Substitutions in a minibinder against Amylibacter 2-C-methyl-D-erythritol 4-phosphate cytidylyltransferase

The target is 2-C-methyl-D-erythritol 4-phosphate cytidylyltransferase from Amylibacter.

Target sequence: MTIAALIVAAGRGTRAGGETPKQYRALGNKTVIYHTIMNLLAHDDISKIRVAIHADDVALFHDATRNIDDARLVGHIIGGASRSETVRLGLESISAEYVLIHDGARPLLPIETLTRVIDQVQITGAAFCALPITDAIWAVDDGQATTAQPRDTFWRAQTPQAFETAKILAAHRATDTPADDDVAIARRAGMDVDVVLGSERNIKITHAGDFALAEKLLRE

Starting minibinder sequence: MSRREARRARMRVFVEVFRLLQDRVRAEARREGLSSPATMMVYLAVYEEARAMTREELERLLAELRR

The predicted pose of the binder on its target:
């Protein structure tokens, strides 16, 4: 049994502010992507880590990773024009039985959360971490609330999202419609995907304000 | 046996055990009408207990679950 990780880091991250893509910006005394990689390397069952990056970021990636001395980090591939194409290209570069697909901008993944996803994918073939919704959910149109949603059936998806590699690759090849995550792609292909408990610490750095929160969480 | 080999052997038994336990949790959650967050808390408790078991404990539990 083999498990690979694919880190998706081909976006330029301009929504977080500044000129440097968010995954290469400082978090503590390292970069965001350094922490993302190191958290995956903490799990002994991950055999290989592949990172999909933007073509313009090769030097930034090498600088961020030059001090990582672990042979399981097998380097990078160049991503595509979209997240979906980037994931497909990354999946095509992987021969492991299972793959974890993980956002490069989630640098605080706890080992317990990662372990739950890894254990579950071996049981059911597809799994991801998520958190329950604790606030009321309302559809909004033109600034007005329209429809309440039954929140106890809705969960906030996180990554890693893990799958049997051959199945998720086939699912990506069969779809040409954008999706918000890889679970949606798997579901379109008829895969049953199980949920494990995520973590409030497993934030995605999306906006400039997220760095302050990430720095606070890093120290805890 | 190496530490890695021992862990893999234990994990094979754990996968079999937890698959059966997970099916039972799902069936009970449906009978009780548990919300999905409440069901997840039961899964987590069962998962953590099973994950902490030795291989020998897991093998005994597996035999019992298959009766």
């Amino acid at each position: 049994m083999t498990i690979a990780a694919l880190i998706v880091a081909a976006g330029r991250g301009t929504r977080a502010g500044g000129e440097t893509p968010k995954q290469y910006r400082a978090l503590g005394n390292k970069t965001v992507i350094y922490h993302t990689i190191m958290n995956l390397l903490a799990h002994d069952d991950i055999s290989k880590i592949r990172v999909a990056i933007h073509a313009d970021d090769v030097a930034l990636f090498h600088d961020a990773t030059r001090n990582i001395d672990d042979a399981r980090l097998v380097g990078h591939i160049i991503g595509g024009a979209s997240r979906s194409e980037t994931v497909r290209l990354g999946l095509e570069s992987i021969s492991a039985e299972y793959v974890l697909i993980h956002d490069g901008a989630r640098p605080l993944l706890p080992i317990e959360t990662l372990t739950r996803v890894i254990d579950q994918v071996q049981i059911t073939g597809a799994a991801f971490c998520a958190l329950p919704i604790t606030d009321a959910i309302w559809a909004v149109d033109d600034g007005q609330a329209t429809t309440a949603q039954p929140r106890d059936t809705f969960w906030r998806a996180q990554t890693p999202q893990a799958f049997e590699t051959a199945k998720i690759l086939a699912a990506h090849r069969a779809t040409d419609t954008p999706a918000d995550d890889d679970v949606a792609i798997a579901r379109r292909a008829g895969m049953d995907v199980d949920v494990v408990l995520g973590s409030e610490r497993n934030i995605k750095i999306t906006h400039a304000g997220d760095f302050a929160l990430a720095e606070k969480l890093l120290r805890e | 046996m190496s530490r890695r080999e021992a862990r893999r052997a234990r994990m094979r038994v754990f996968v079999e055990v937890f698959r059966l336990l997970q099916d039972r949790v799902r069936a009970e959650a449906r009978r009780e009408g548990l919300s999905s967050p409440a069901t997840m808390m039961v899964y987590l408790a069962v998962y953590e207990e099973a994950r902490a078991m030795t291989r020998e404990e897991l093998e005994r539990l597996l035999a019992e679950l298959r009766r």

All structures and binding outcomes described here are computed predictions, not measurements.

The first candidate adds M11K/P37V to the starting design and is a better predicted binder. On binder helix 1, M11 only grazes target D119, whereas K11 forms salt bridges with target D45 and D119. On helix 2, P37 rests against target P132, D152 and W155, and V37 keeps only P132. The adjacent binder S36 gains hydrogen bonds to D152, while binder R51 stops packing against D119. Either the charge pairing or the improved seating of S36 could account for the gain. This candidate becomes the template, the best design so far, on which further substitutions are made.

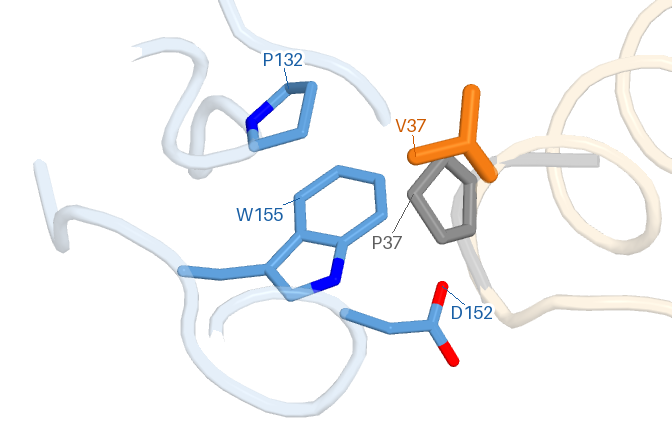
P37V near target P132, D152 and W155, with the old side chain in gray, the new one in orange and target residues in blue. Only one of the repeated predictions is pictured each time, with dashes for its possible hydrogen bonds; the text goes by what most predictions agree on, which may be fewer bonds.

S35T leaves predicted binding essentially unchanged. In the binder's loop, S35 only brushes target D152, and threonine, with its extra methyl group, packs against it. The added contact appears to be worth little, and the template keeps its serine.

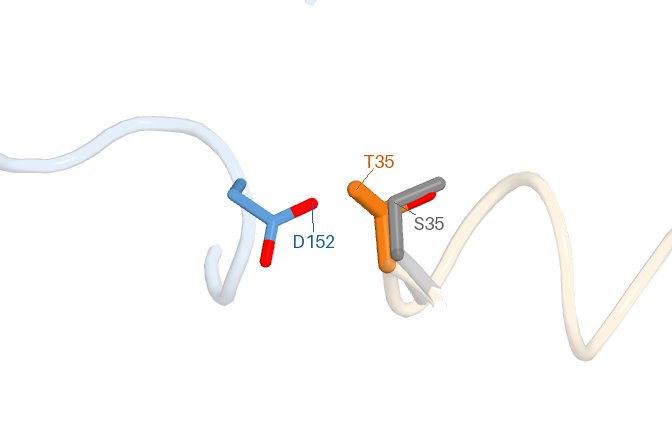
S35T beside target D152.

L20I/Q22Y is predicted to stabilize the complex. Both positions lie on helix 1, but neither leucine nor isoleucine at position 20 makes lasting contact with the target. Binder Q22 hydrogen-bonds to target Q120, whereas Y22 lies against target Q120, I123 and T124 and hydrogen-bonds to target D194. A broad ring with a polar tip suits this mixed surface, so tyrosine is the likelier source of the gain, although the pair is not separated here. Both substitutions enter the template.

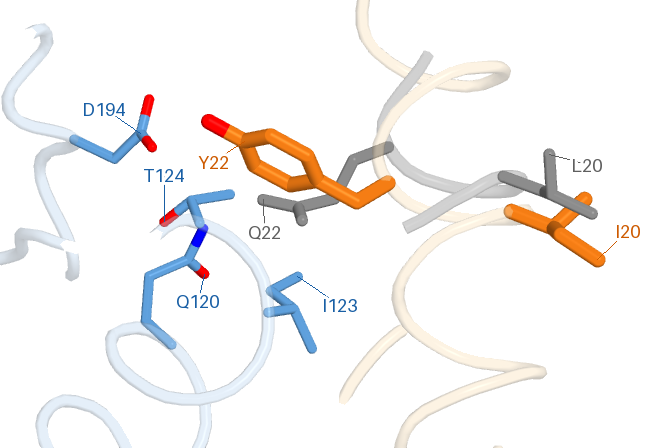
Q22Y and L20I, with target Q120, I123, T124 and D194.

With Y43T, on helix 2, the design is a better predicted binder. Neither the tyrosine nor the threonine touches the target consistently, so the contacts do not explain the result. The substitution is carried forward.

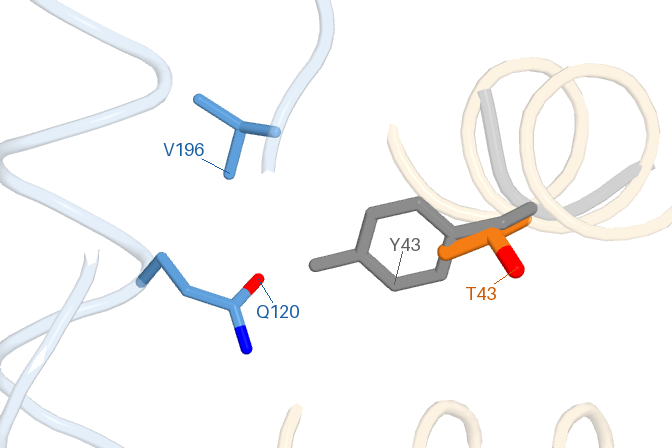
Y43T, shown with target Q120 and V196.

R19N gives a poorer predicted binder. On helix 1, R19 packs against target I123 and hydrogen-bonds to its backbone. Asparagine retains the packing but loses the bond, probably because it is too short to reach. A salt bridge appears between binder R7 and target D44 but evidently does not compensate, and the template keeps R19.

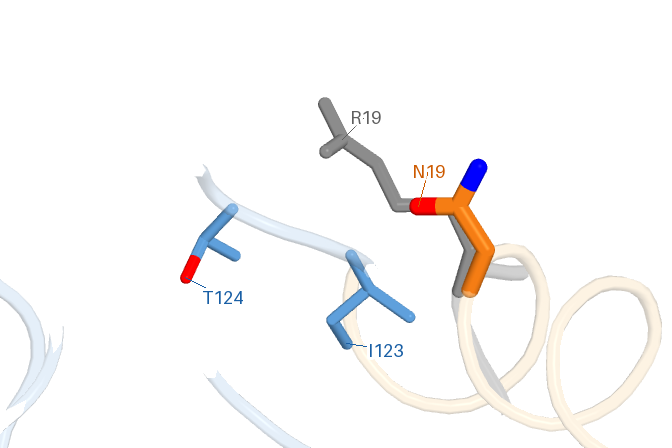
R19N next to target I123 and T124.

The helix 2 pair M40W/Y47D is predicted to destabilize the complex severely. In the template, M40 sits on a hydrophobic patch formed by target W155, V195, V196 and L197, while Y47 lies against target R116 and D119 and hydrogen-bonds to the latter. The candidate cannot be placed reliably on the target, so its new contacts are unknown. Tryptophan may be too bulky for the space that flexible methionine fills, and aspartate would replace a ring with a negative charge near D119. Either could be responsible, and neither is kept.

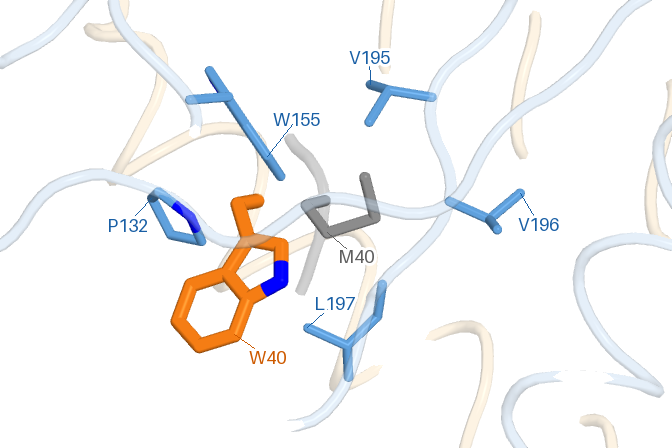
M40W, with target P132, W155, V195, V196 and L197.

The K11R/Y22M candidate is a poorer predicted binder than the template. Arginine at position 11 keeps the salt bridge to target D45 but exchanges the one to target D119 for a hydrogen bond to target Q122. Methionine at position 22 only skims the surface that tyrosine covers and has no hydroxyl for target D194. Binder V15 gains packing against target I123, but the losses at one or both substituted positions seem to outweigh it. The template is unchanged.

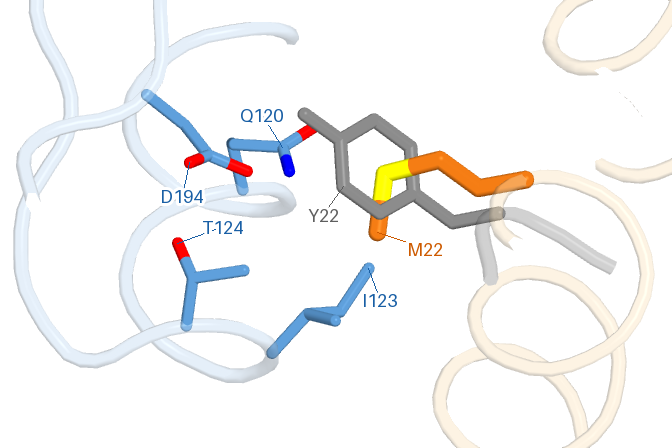
Y22M among target Q120, I123, T124 and D194.

Combining F14N/S36L yields a much poorer predicted binder. In the template, F14 on helix 1 rests on target D119. S36 on helix 2 hydrogen-bonds to target D152, through both backbone and side-chain atoms, and also bonds to and packs against target W155. No dependable bound arrangement emerges for the candidate. Leucine lacks the serine hydroxyl and may crowd this close polar network, while asparagine gives up the aromatic surface at position 14. Both substitutions are dropped.

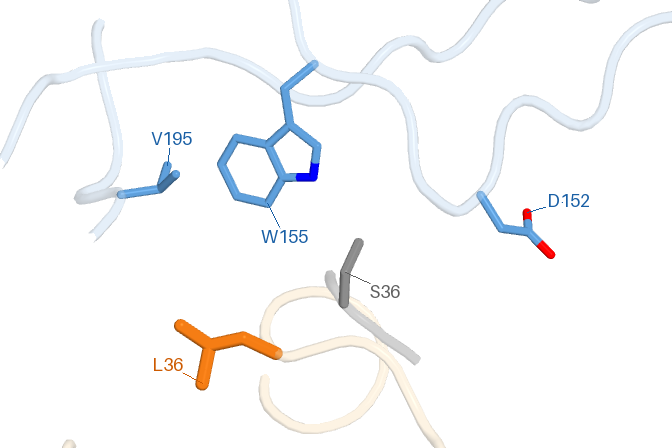
S36L beside target D152, W155 and V195.

Y22F/Y47R is predicted to destabilize the complex strongly. Without the hydroxyl, F22 loses the hydrogen bond to target D194 and packs only against target T124. R47 still lies against target R116, and it forms a salt bridge with target D119 in place of tyrosine's packing and hydrogen bond. The new charge pair does not rescue the candidate, which suggests that at least one tyrosine supplies a fit that its replacement cannot. The template retains both.

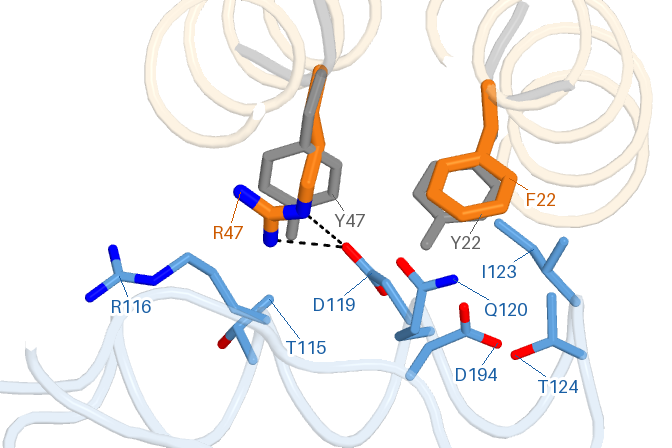
Y22F and Y47R, with target T115, R116, D119, Q120, I123, T124 and D194.

Predicted binding stays about level with F18W/M40I. On helix 1, W18 preserves the packing of F18 against target I123 and adds a hydrogen bond to target Q120. The shorter, branched I40 reaches target W155 and V195 but no longer V196 or L197. Elsewhere, binder R7 gains a salt bridge to target D44, and binder V37 replaces S36 in packing against W155. Target D194 loses its packing with binder Y22 and its salt bridge with binder R26. These gains and losses may cancel, and the template stands.

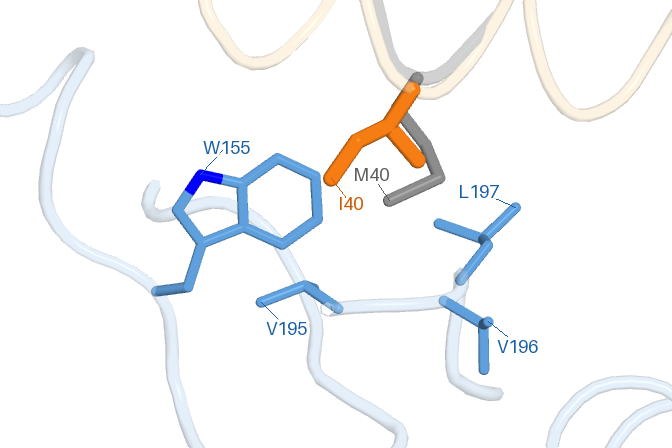
M40I near target W155, V195, V196 and L197.

Y22Q/R51M makes the design a poorer predicted binder. Position 22 returns to its starting glutamine and its hydrogen bond to target Q120, giving up the ring's packing and the bond to target D194. On helix 2, R51 forms a salt bridge with target D119, whereas neutral M51 makes only glancing contact with target T115 and D119. Binder R7 picks up a salt bridge to target D45. The result fits the earlier gain with Y22, though the lost charge may also contribute, and neither substitution is adopted.

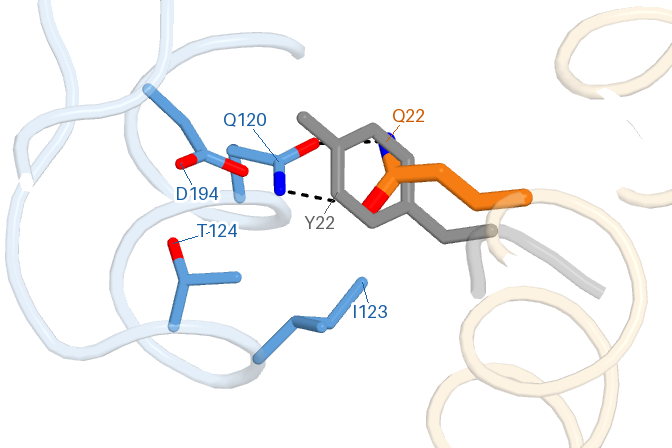
Y22Q, with target Q120, I123, T124 and D194.

A much poorer predicted binder results from F14P/S36W. The modelled complex is too uncertain to show what replaces the contact of F14 with target D119 or the bonds from S36 to target D152 and W155. Proline may disrupt helix 1, and tryptophan is probably too large for the serine's site. As with F14N/S36L, the two positions change together, so the loss cannot be assigned to either. The template keeps F14 and S36.

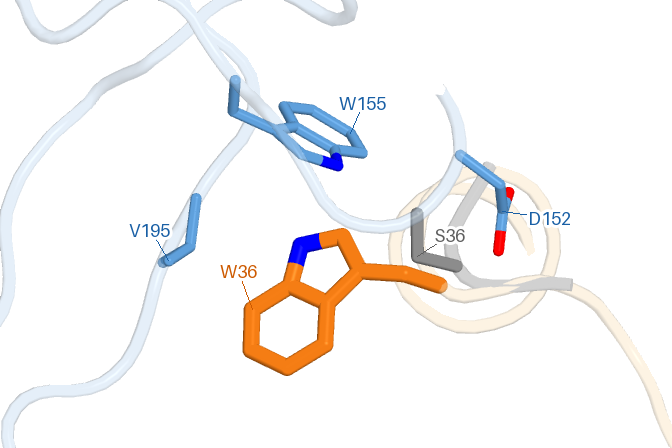
S36W laid onto the template's pose, with target D152, W155 and V195.

K11L/R51N is predicted to destabilize the complex by a large margin. The salt bridges from K11 to target D45 and D119 and from R51 to D119 all disappear. L11 only grazes target D45, D119 and Q122, and N51 scarcely reaches D119. Binder R7 again pairs with D45, but D119 is left without a salt bridge. This suggests that positive charge facing these aspartates matters, and both basic residues stay in the template.

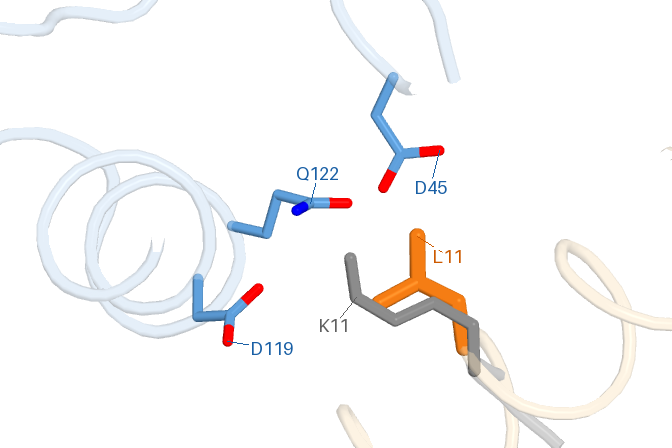
K11L near target D45, D119 and Q122.

E48D has no appreciable effect on predicted binding. On helix 2, E48 makes marginal contact with target R116, and the shorter aspartate makes no persistent contact at all. That interaction therefore appears to contribute little. The substitution is not carried forward.

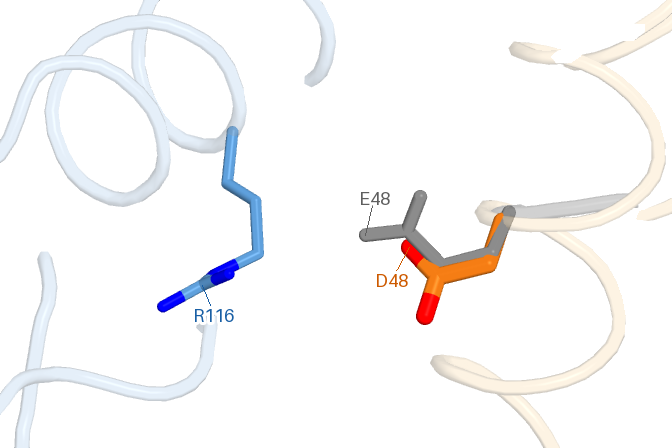
E48D, shown with target R116.

The single substitution Y22G produces a much poorer predicted binder. Glycine loses all of tyrosine's contacts with target Q120, I123, T124 and D194. The salt bridge from binder R26 to D194 also disappears, while binder V15 gains packing against I123. Because nothing else is substituted, this candidate isolates the importance of position 22, although glycine may weaken the helix as well as strip away contacts. The template keeps Y22.

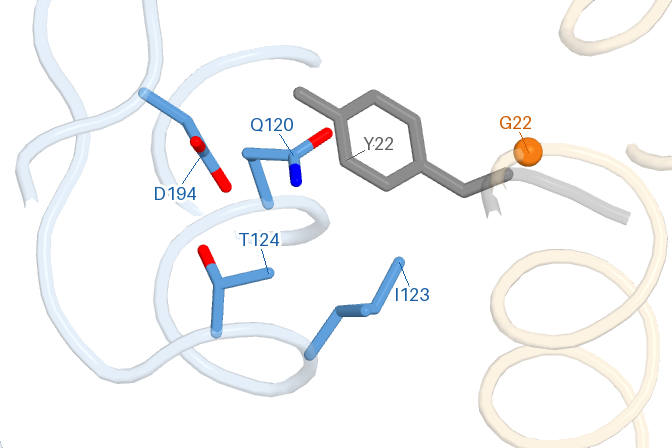
Y22G, with target Q120, I123, T124 and D194.

The best design overall carries M11K/L20I/Q22Y/P37V/Y43T. It is a much better predicted binder than the starting design, and its interface is modelled with confidence.

Final sequence: MSRREARRARKRVFVEVFRILYDRVRAEARREGLSSVATMMVTLAVYEEARAMTREELERLLAELRR

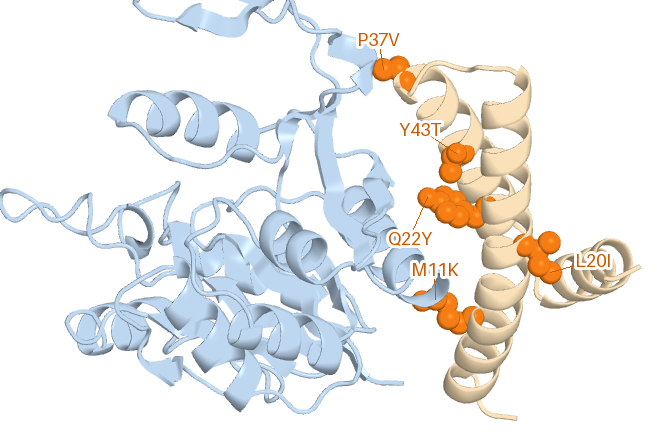
The final complex, with the target in pale blue, the binder in pale orange and the side chains that differ from the start as orange spheres.

Against this target, the predictions favor basic side chains at binder positions 11 and 51, with lysine spanning target D45 and D119 and arginine pairing with D119. They favor tyrosine at position 22, where the ring covers target Q120, I123 and T124 and the hydroxyl can reach target D194, which binder R26 also engages. Arginine is preferred over asparagine at position 19, apparently for its reach to the I123 backbone. The best design also keeps aromatic F14, F18 and Y47 against the target helix bearing D119 and I123, a small hydrogen-bonding serine at position 36 by target D152 and W155, and a hydrophobic methionine at position 40 on the W155 and V195 to L197 patch. Support for these comes only from paired substitutions, one of which, F18W/M40I, is tolerated. Valine at position 37 rests on target P132, and threonine is favored over tyrosine at position 43 for no evident contact reason.

The predictions disfavor neutralizing positions 11 and 51 together, and every candidate that replaces Y22 fares worse. Bulky residues at position 36, tryptophan at 40, charged residues at 47, and proline or asparagine at 14 all occur in much poorer predicted binders and are best avoided, although their individual effects are unresolved.